Researcher: The target is the terminase small subunit from Actinomycetes: MALAWARAGKVLDERKGRPMTMPYADEDAPLIPMPELKLPALRQAVATVAPSRLPEFFEDLQKAFVRAGDEDSVVPIRMFYRQWGVVVEIERHPGTARRLHAAEQAVNSPDPAVREQAIRAAGEIVRAAHRKVAGGG

The starting nanobody is: EVQLLESGGGEVQPGGSLRLSCAASGFIIILYFMHWYRQAPGKQREWVSTIGMPGETSYAESVKGRFTISRDNAKNTLYLQMSSLRAEDTAVYYCARSSFFSDDPDVWGQGTLVTVKP

Structure prediction before any mutation:
Amino acid sequence: MALAWARAGKVLDERKGRPMTMPYADEDAPLIPMPELKLPALRQAVATVAPSRLPEFFEDLQKAFVRAGDEDSVVPIRMFYRQWGVVVEIERHPGTARRLHAAEQAVNSPDPAVREQAIRAAGEIVRAAHRKVAGGG
Amino acid sequence: EVQLLESGGGEVQPGGSLRLSCAASGFIIILYFMHWYRQAPGKQREWVSTIGMPGETSYAESVKGRFTISRDNAKNTLYLQMSSLRAEDTAVYYCARSSFFSDDPDVWGQGTLVTVKP
Repeated sequence: MALAWARAGKVLDERKGRPMTMPYADEDAPLIPMPELKLPALRQAVATVAPSRLPEFFEDLQKAFVRAGDEDSVVPIRMFYRQWGVVVEIERHPGTARRLHAAEQAVNSPDPAVREQAIRAAGEIVRAAHRKVAGGG
Repeated sequence: EVQLLESGGGEVQPGGSLRLSCAASGFIIILYFMHWYRQAPGKQREWVSTIGMPGETSYAESVKGRFTISRDNAKNTLYLQMSSLRAEDTAVYYCARSSFFSDDPDVWGQGTLVTVKP
């Protein structure tokens, strides 16, 4: 699931002939507003920003629901919402999503400095997304 | 190549402490749920602790209050701080990765032995 960010099929990358950065362009403007962390809105957001991940989303929903029933607790459902809220927060920002995917590729570099930088970059991206989701954003 | 390598196991007296480490390579641990499991001789492997993608932690009832799971994202390393160790904590400890909190890890380490002397 988190692996799916790295392993989703490669989208064609514009690295060759990379577009020029526009002056004052917000190249990381969000594709959609942040949804409420509730089933109808969250599902629609995933379908919009990461449609290839919908099977994972529904698999996780099913697991969370089964777990909640087994434990007589809403905690697994809250974890499901927060997890997929983080996915949407990252994926709705195309530049951020591309940087995370690049970091996932770079972790396989033979160069230790490149691997360390990739890990730090991914950590910063994920921590920022968690703060946004937890802050009620 | 995706790999997990545990270390830090050894012998300790009851009431003692140990810190286990699990170095991850080929993937970034903050993107996954990371777990510790253990297997005592003659017993089935049992879940010990989980740290999730948002940083949320959970523990088996038998270790709650004595064990602390953590990670160092810059080093891509998972830890288990064990204290107030008891004879029943003697086991091979495994770290594991999964894409969700529940019970289907897809990558396992080789394990590190912890022995609490009687």

Modeller: All structures and outcomes here come from computation, not from laboratory measurement.

Researcher: Numbering sequentially along the chain, what happens with the binder mutations I28A in CDR1 and F100L in CDR3?

Modeller: The pair is computed to be strongly unfavorable. In the parent, I28 rests against target A103, V107 and A122, and F100 against target D60, K63, A64 and Q83. The candidate has no reliable placement on the target. Shrinking both hydrophobic side chains may remove too much packing, though their effects can't be separated.

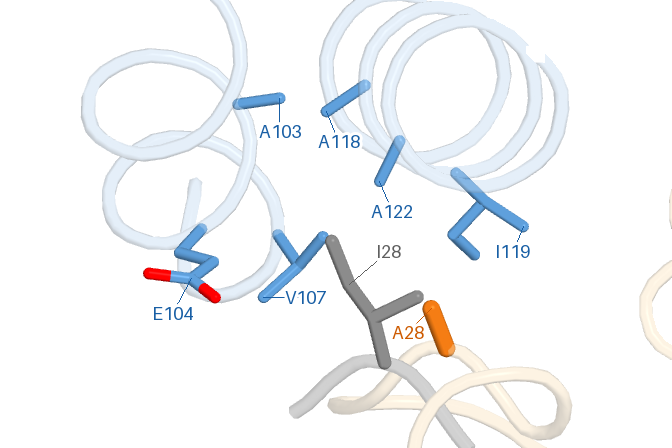
Binder I28A, with the old side chain gray and the new one orange, beside target A103, V107 and A122 in blue. Throughout, dashed lines are the polar contacts of just the one model drawn; only those that persist from model to model count as bonds in the text.

Researcher: What about I28L with P54H in CDR2?

Modeller: This is also computed to be highly unfavorable. The parent's P54 touches target H130, but the candidate settles into no dependable binding geometry. That leaves no new contacts to show whether leucine's different branching or histidine's bulk is responsible.

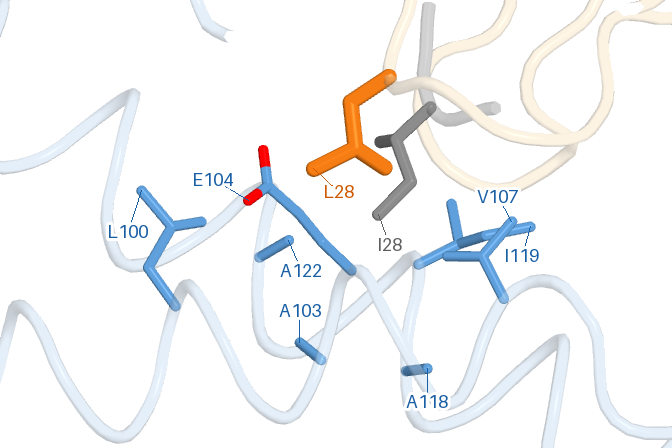
Binder I28L among target A103, E104, V107 and A122.

Researcher: How does F33W in CDR1 fare?

Modeller: It is computed to be favorable, and this candidate becomes the parent. Binder F33 lies against target M79 and Q83. Tryptophan keeps the methionine contact and forms a hydrogen bond to Q83. The benefit probably comes from its ring NH, a donor that phenylalanine lacks.

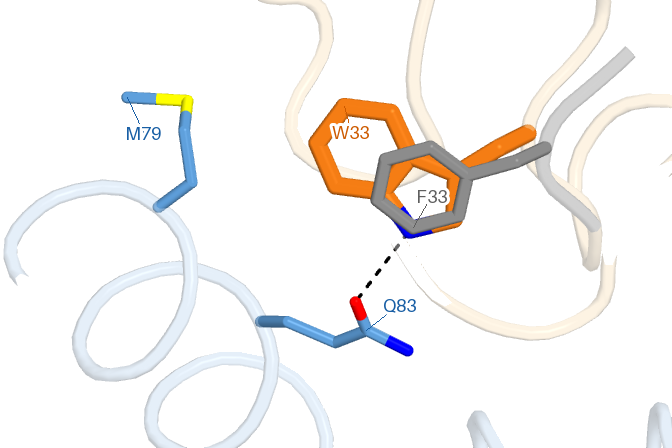
Binder F33W beside target M79 and Q83.

Researcher: With W33 in place, what does I28M do?

Modeller: The mutation is computed to be unfavorable. Here binder I28 touches target V107 and A122, and methionine additionally reaches A103, E104 and I119. However, binder L31 leaves target L100, and binder D103 approaches the similarly charged target D60. Those shifts, plus the cost of ordering a flexible side chain, may outweigh the wider reach.

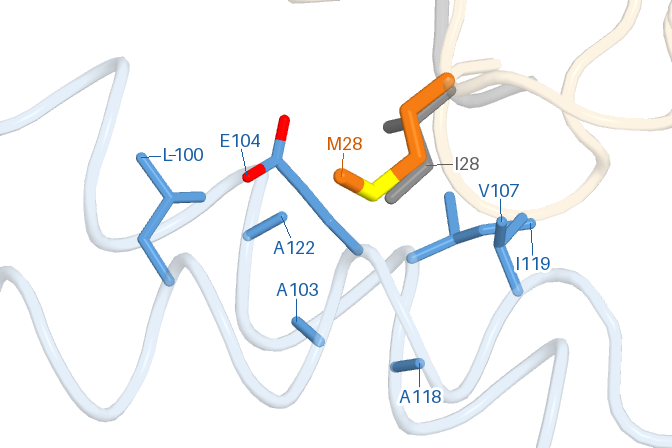
Binder I28M with target A103, E104, V107, I119 and A122.

Researcher: And L31F in CDR1 together with S102G in CDR3?

Modeller: Together they are computed to be very unfavorable. Phenylalanine retains leucine's contacts with target L100 and E104 and adds W5 and V126. Glycine trades serine's contact with target K63 for a backbone hydrogen bond to R67, while binder M53 meets target Q83. These apparent gains don't explain the result.

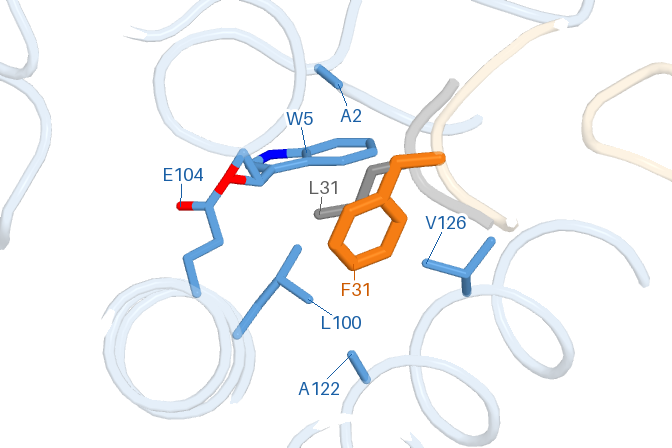
Binder L31F near target W5, L100, E104 and V126.

Researcher: What comes of I30Y, also in CDR1?

Modeller: Tyrosine there is computed to be unfavorable. It covers target G123 and V126 just as isoleucine does, so the larger ring finds no new partner. Binder L31 gains target V126 and binder M53 gains target H130, but binder D103 again nears target D60. That repulsion could contribute.

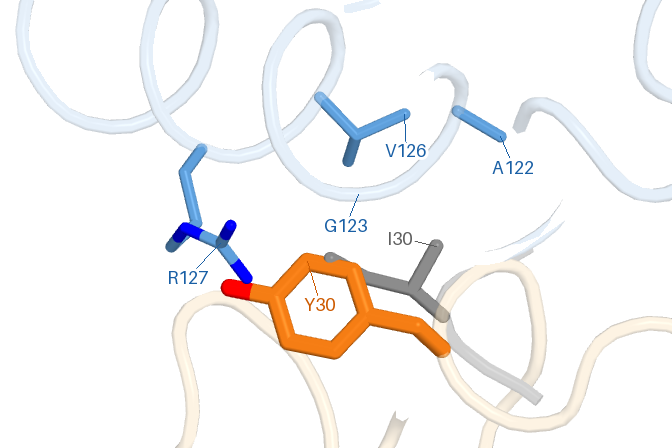
Binder I30Y alongside target G123, V126 and R127.

Researcher: Suppose L31F is paired with S102D?

Modeller: That combination is computed to be strongly unfavorable. Aspartate turns serine's contact with target K63 into a salt bridge, and phenylalanine extends beyond target L100 and E104 to W5, A6 and V126. Binder M53 picks up target Q83, but binder I30 loses target G123. Both L31F candidates fare poorly, which casts suspicion on the ring without isolating it.

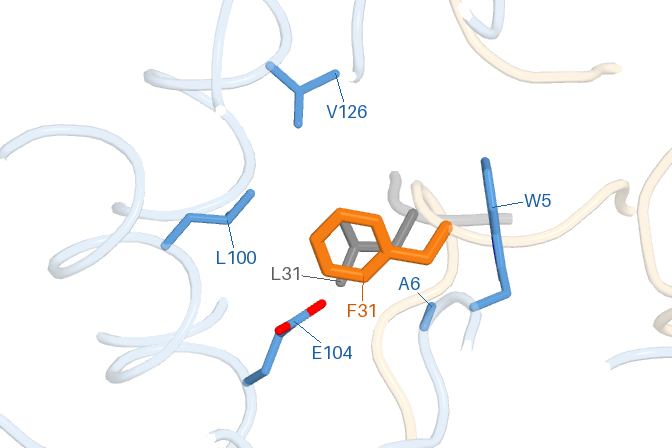
Binder L31F with target W5, A6, L100, E104 and V126.

Researcher: What is the prediction for L31N plus F101W in CDR3?

Modeller: The candidate is computed to be highly unfavorable. The parent's L31 sits against target L100 and E104, while its F101 nestles among target R67, P76 and M79, with a backbone hydrogen bond to R67. The candidate cannot be placed with confidence. A polar residue at 31 or an oversized ring at 101 might each disturb the fit.

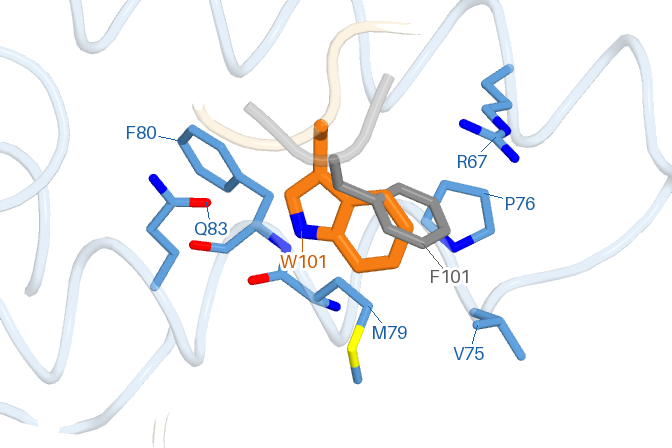
Binder F101W, overlaid on the parent's pose, near target R67, P76 and M79.

Researcher: How about M53T in CDR2 and S99R in CDR3?

Modeller: These are computed to be favorable, and both carry forward. Binder M53 and S99 only graze the target. Threonine now hydrogen-bonds to target Q83. Arginine forms salt bridges with target E56, E59 and D60, plus a backbone hydrogen bond to Q83, and binder F100 gains target M79. A long, positive side chain suits that acidic patch, apparently enough to tolerate target K63 nearby, but either mutation could supply the benefit.

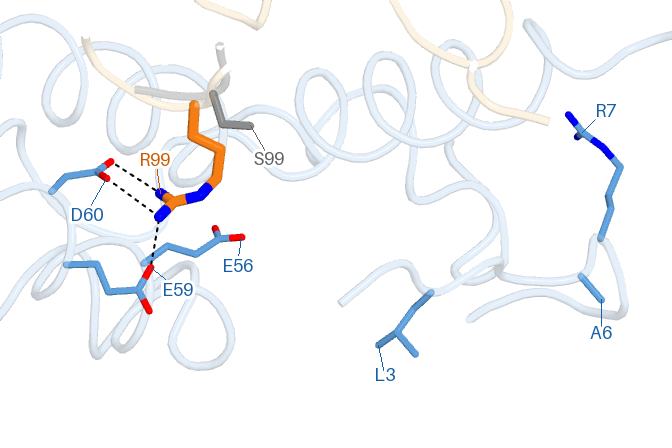
Binder S99R beside target E56, E59 and D60.

Researcher: On this new parent, what does the binder's own E56D do?

Modeller: It is computed to be about neutral, so the parent keeps E56. Either acid at this CDR2 position touches target M79 and forms a salt bridge with R82. The shorter side chain seems able to do the same job.

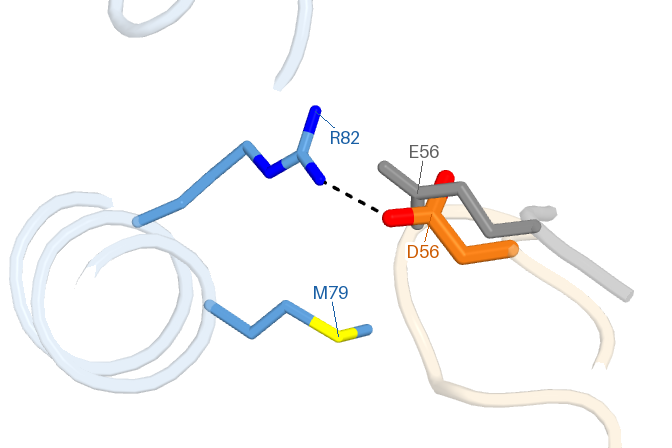
Binder E56D next to target M79 and R82.

Researcher: What about I30L combined with D103W in CDR3?

Modeller: The effect is computed to be very unfavorable. Leucine only brushes target G123 and V126, where isoleucine is seated. Tryptophan spreads over target K63, A64, R67 and P76 but gives up aspartate's salt bridge to R67. Despite added packing elsewhere, binder W33 loses its hydrogen bond to target Q83, binder R99 its bridge to target E59, and binder F101 its contact with target P76. Extra surface seems a poor substitute for matched polar partners, though I30L may share the blame.

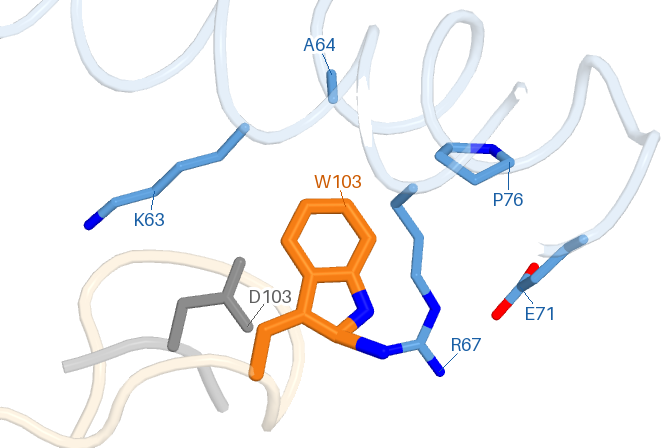
Binder D103W among target K63, A64, R67 and P76.

Researcher: And I28V on its own?

Modeller: Valine is computed to be unfavorable. Isoleucine spans target A103, E104, V107 and A122, whereas valine, one carbon smaller, reaches only A122. Binder F101 gains a backbone hydrogen bond to target R67, while binder F100 loses target M79. Since the longer methionine also falls short, this site appears to prefer isoleucine's particular size and shape.

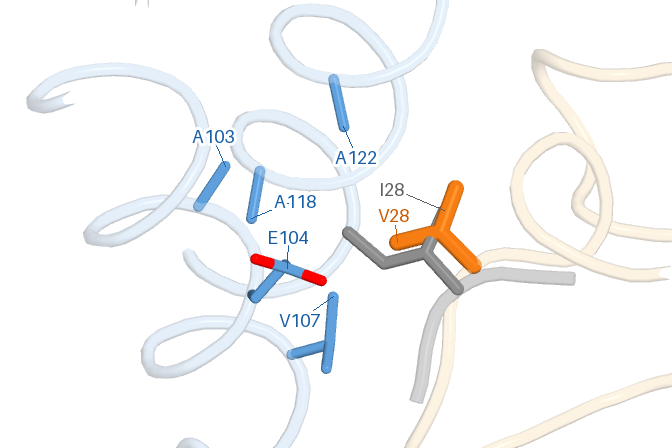
Binder I28V with target A103, E104, V107 and A122.

Researcher: How does L31Y compare with the parent?

Modeller: This single mutation is computed to be strongly unfavorable. Leucine here touches target E104; tyrosine hydrogen-bonds to it and also reaches L100 and V126. Yet binder I28 loses target A103, binder I30 loses target G123, and binder R99 loses its backbone bond to target Q83. A bulky ring may make its own contacts at the expense of the overall fit, which would agree with the L31F outcomes.

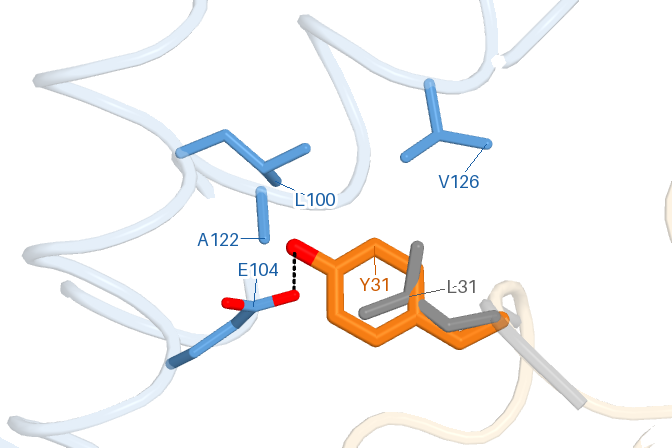
Binder L31Y near target L100, E104 and V126.

Researcher: What happens with I28L and R99D?

Modeller: They are computed to be highly unfavorable. Leucine exchanges target A103 for I119, keeping the other contacts. Aspartate forfeits arginine's salt bridges to target E56, E59 and D60 and the backbone bond to Q83, and finds no lasting partner. Reversing the charge beside an acidic patch is the likelier cause, although I28L may contribute.

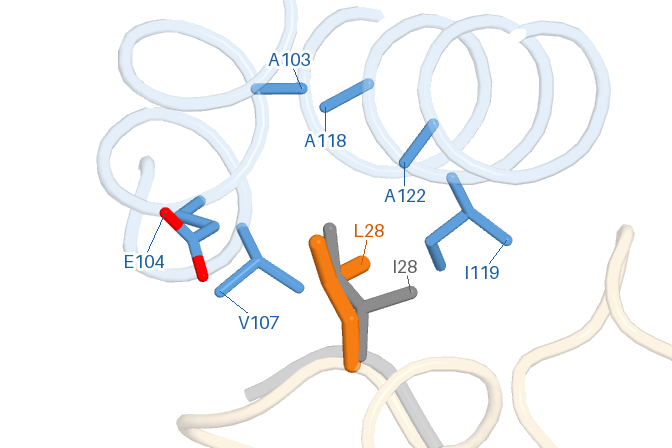
Binder I28L beside target A103, V107, I119 and A122.

Researcher: And if binder F101 becomes lysine?

Modeller: F101K is computed to be very unfavorable. The ring lies against target A64, R67, P76 and M79, while lysine makes no persistent contact. A positive charge probably suits neither that largely nonpolar surface nor its arginine. Among other shifts, binder T53 gains a hydrogen bond to target H130, but binder W33 loses its bond to target Q83, and binder R99 its bridge to target E59.

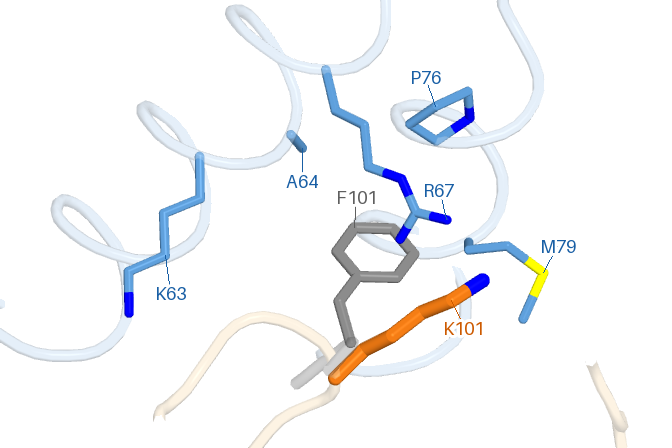
Binder F101K among target A64, R67, P76 and M79.

Researcher: What does P54A in CDR2 do?

Modeller: Alanine is computed to be favorable and is kept. Proline rests on target H130, whereas alanine merely skims R82 and H130, and binder D103 loses its packing against target K63. The contacts don't account for the improvement. Removing proline's backbone constraint might let the loop settle better.

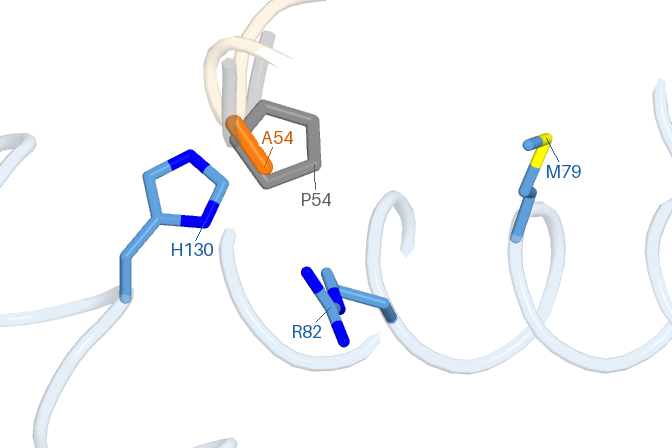
Binder P54A with target M79, R82 and H130.

Researcher: Which design comes out best overall?

Modeller: The one carrying F33W, M53T, P54A and S99R. It is computed to be far more favorable than the start, with a confidently predicted interface: EVQLLESGGGEVQPGGSLRLSCAASGFIIILYWMHWYRQAPGKQREWVSTIGTAGETSYAESVKGRFTISRDNAKNTLYLQMSSLRAEDTAVYYCARSRFFSDDPDVWGQGTLVTVKP

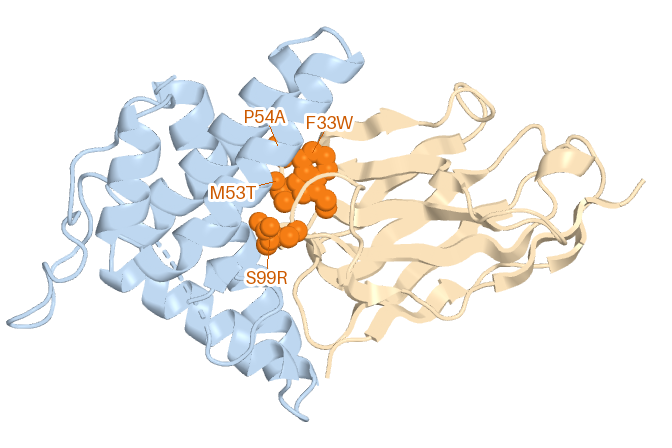
The final complex, with the target pale blue, the binder pale orange and side chains that differ from the start as orange spheres.

Researcher: So what does this target want from a binder?

Modeller: The predictions favor medium-sized aliphatic side chains in CDR1: I28 against target A103, V107 and A122, I30 against target G123 and V126, and L31 against target L100 and E104. They favor hydrogen-bonding partners for target Q83, supplied by binder W33 and T53, and alanine over proline at binder position 54.

In CDR3, the preferred design lays aromatic F100 and F101 over the surface around target P76, M79 and F80. Complementary charges flank them: binder R99 faces target E56, E59 and D60, while binder D103 and D104 pair with target R67 and K63, respectively.

The predictions disfavor resizing binder I28, aromatic rings at 30 or 31, and lysine at 101. Less certainly, because those mutations come in pairs, they disfavor an acid at 99 or tryptophan at 103. Added contacts alone are a poor guide here, since bulkier residues often gain them while other parts of the interface lose theirs.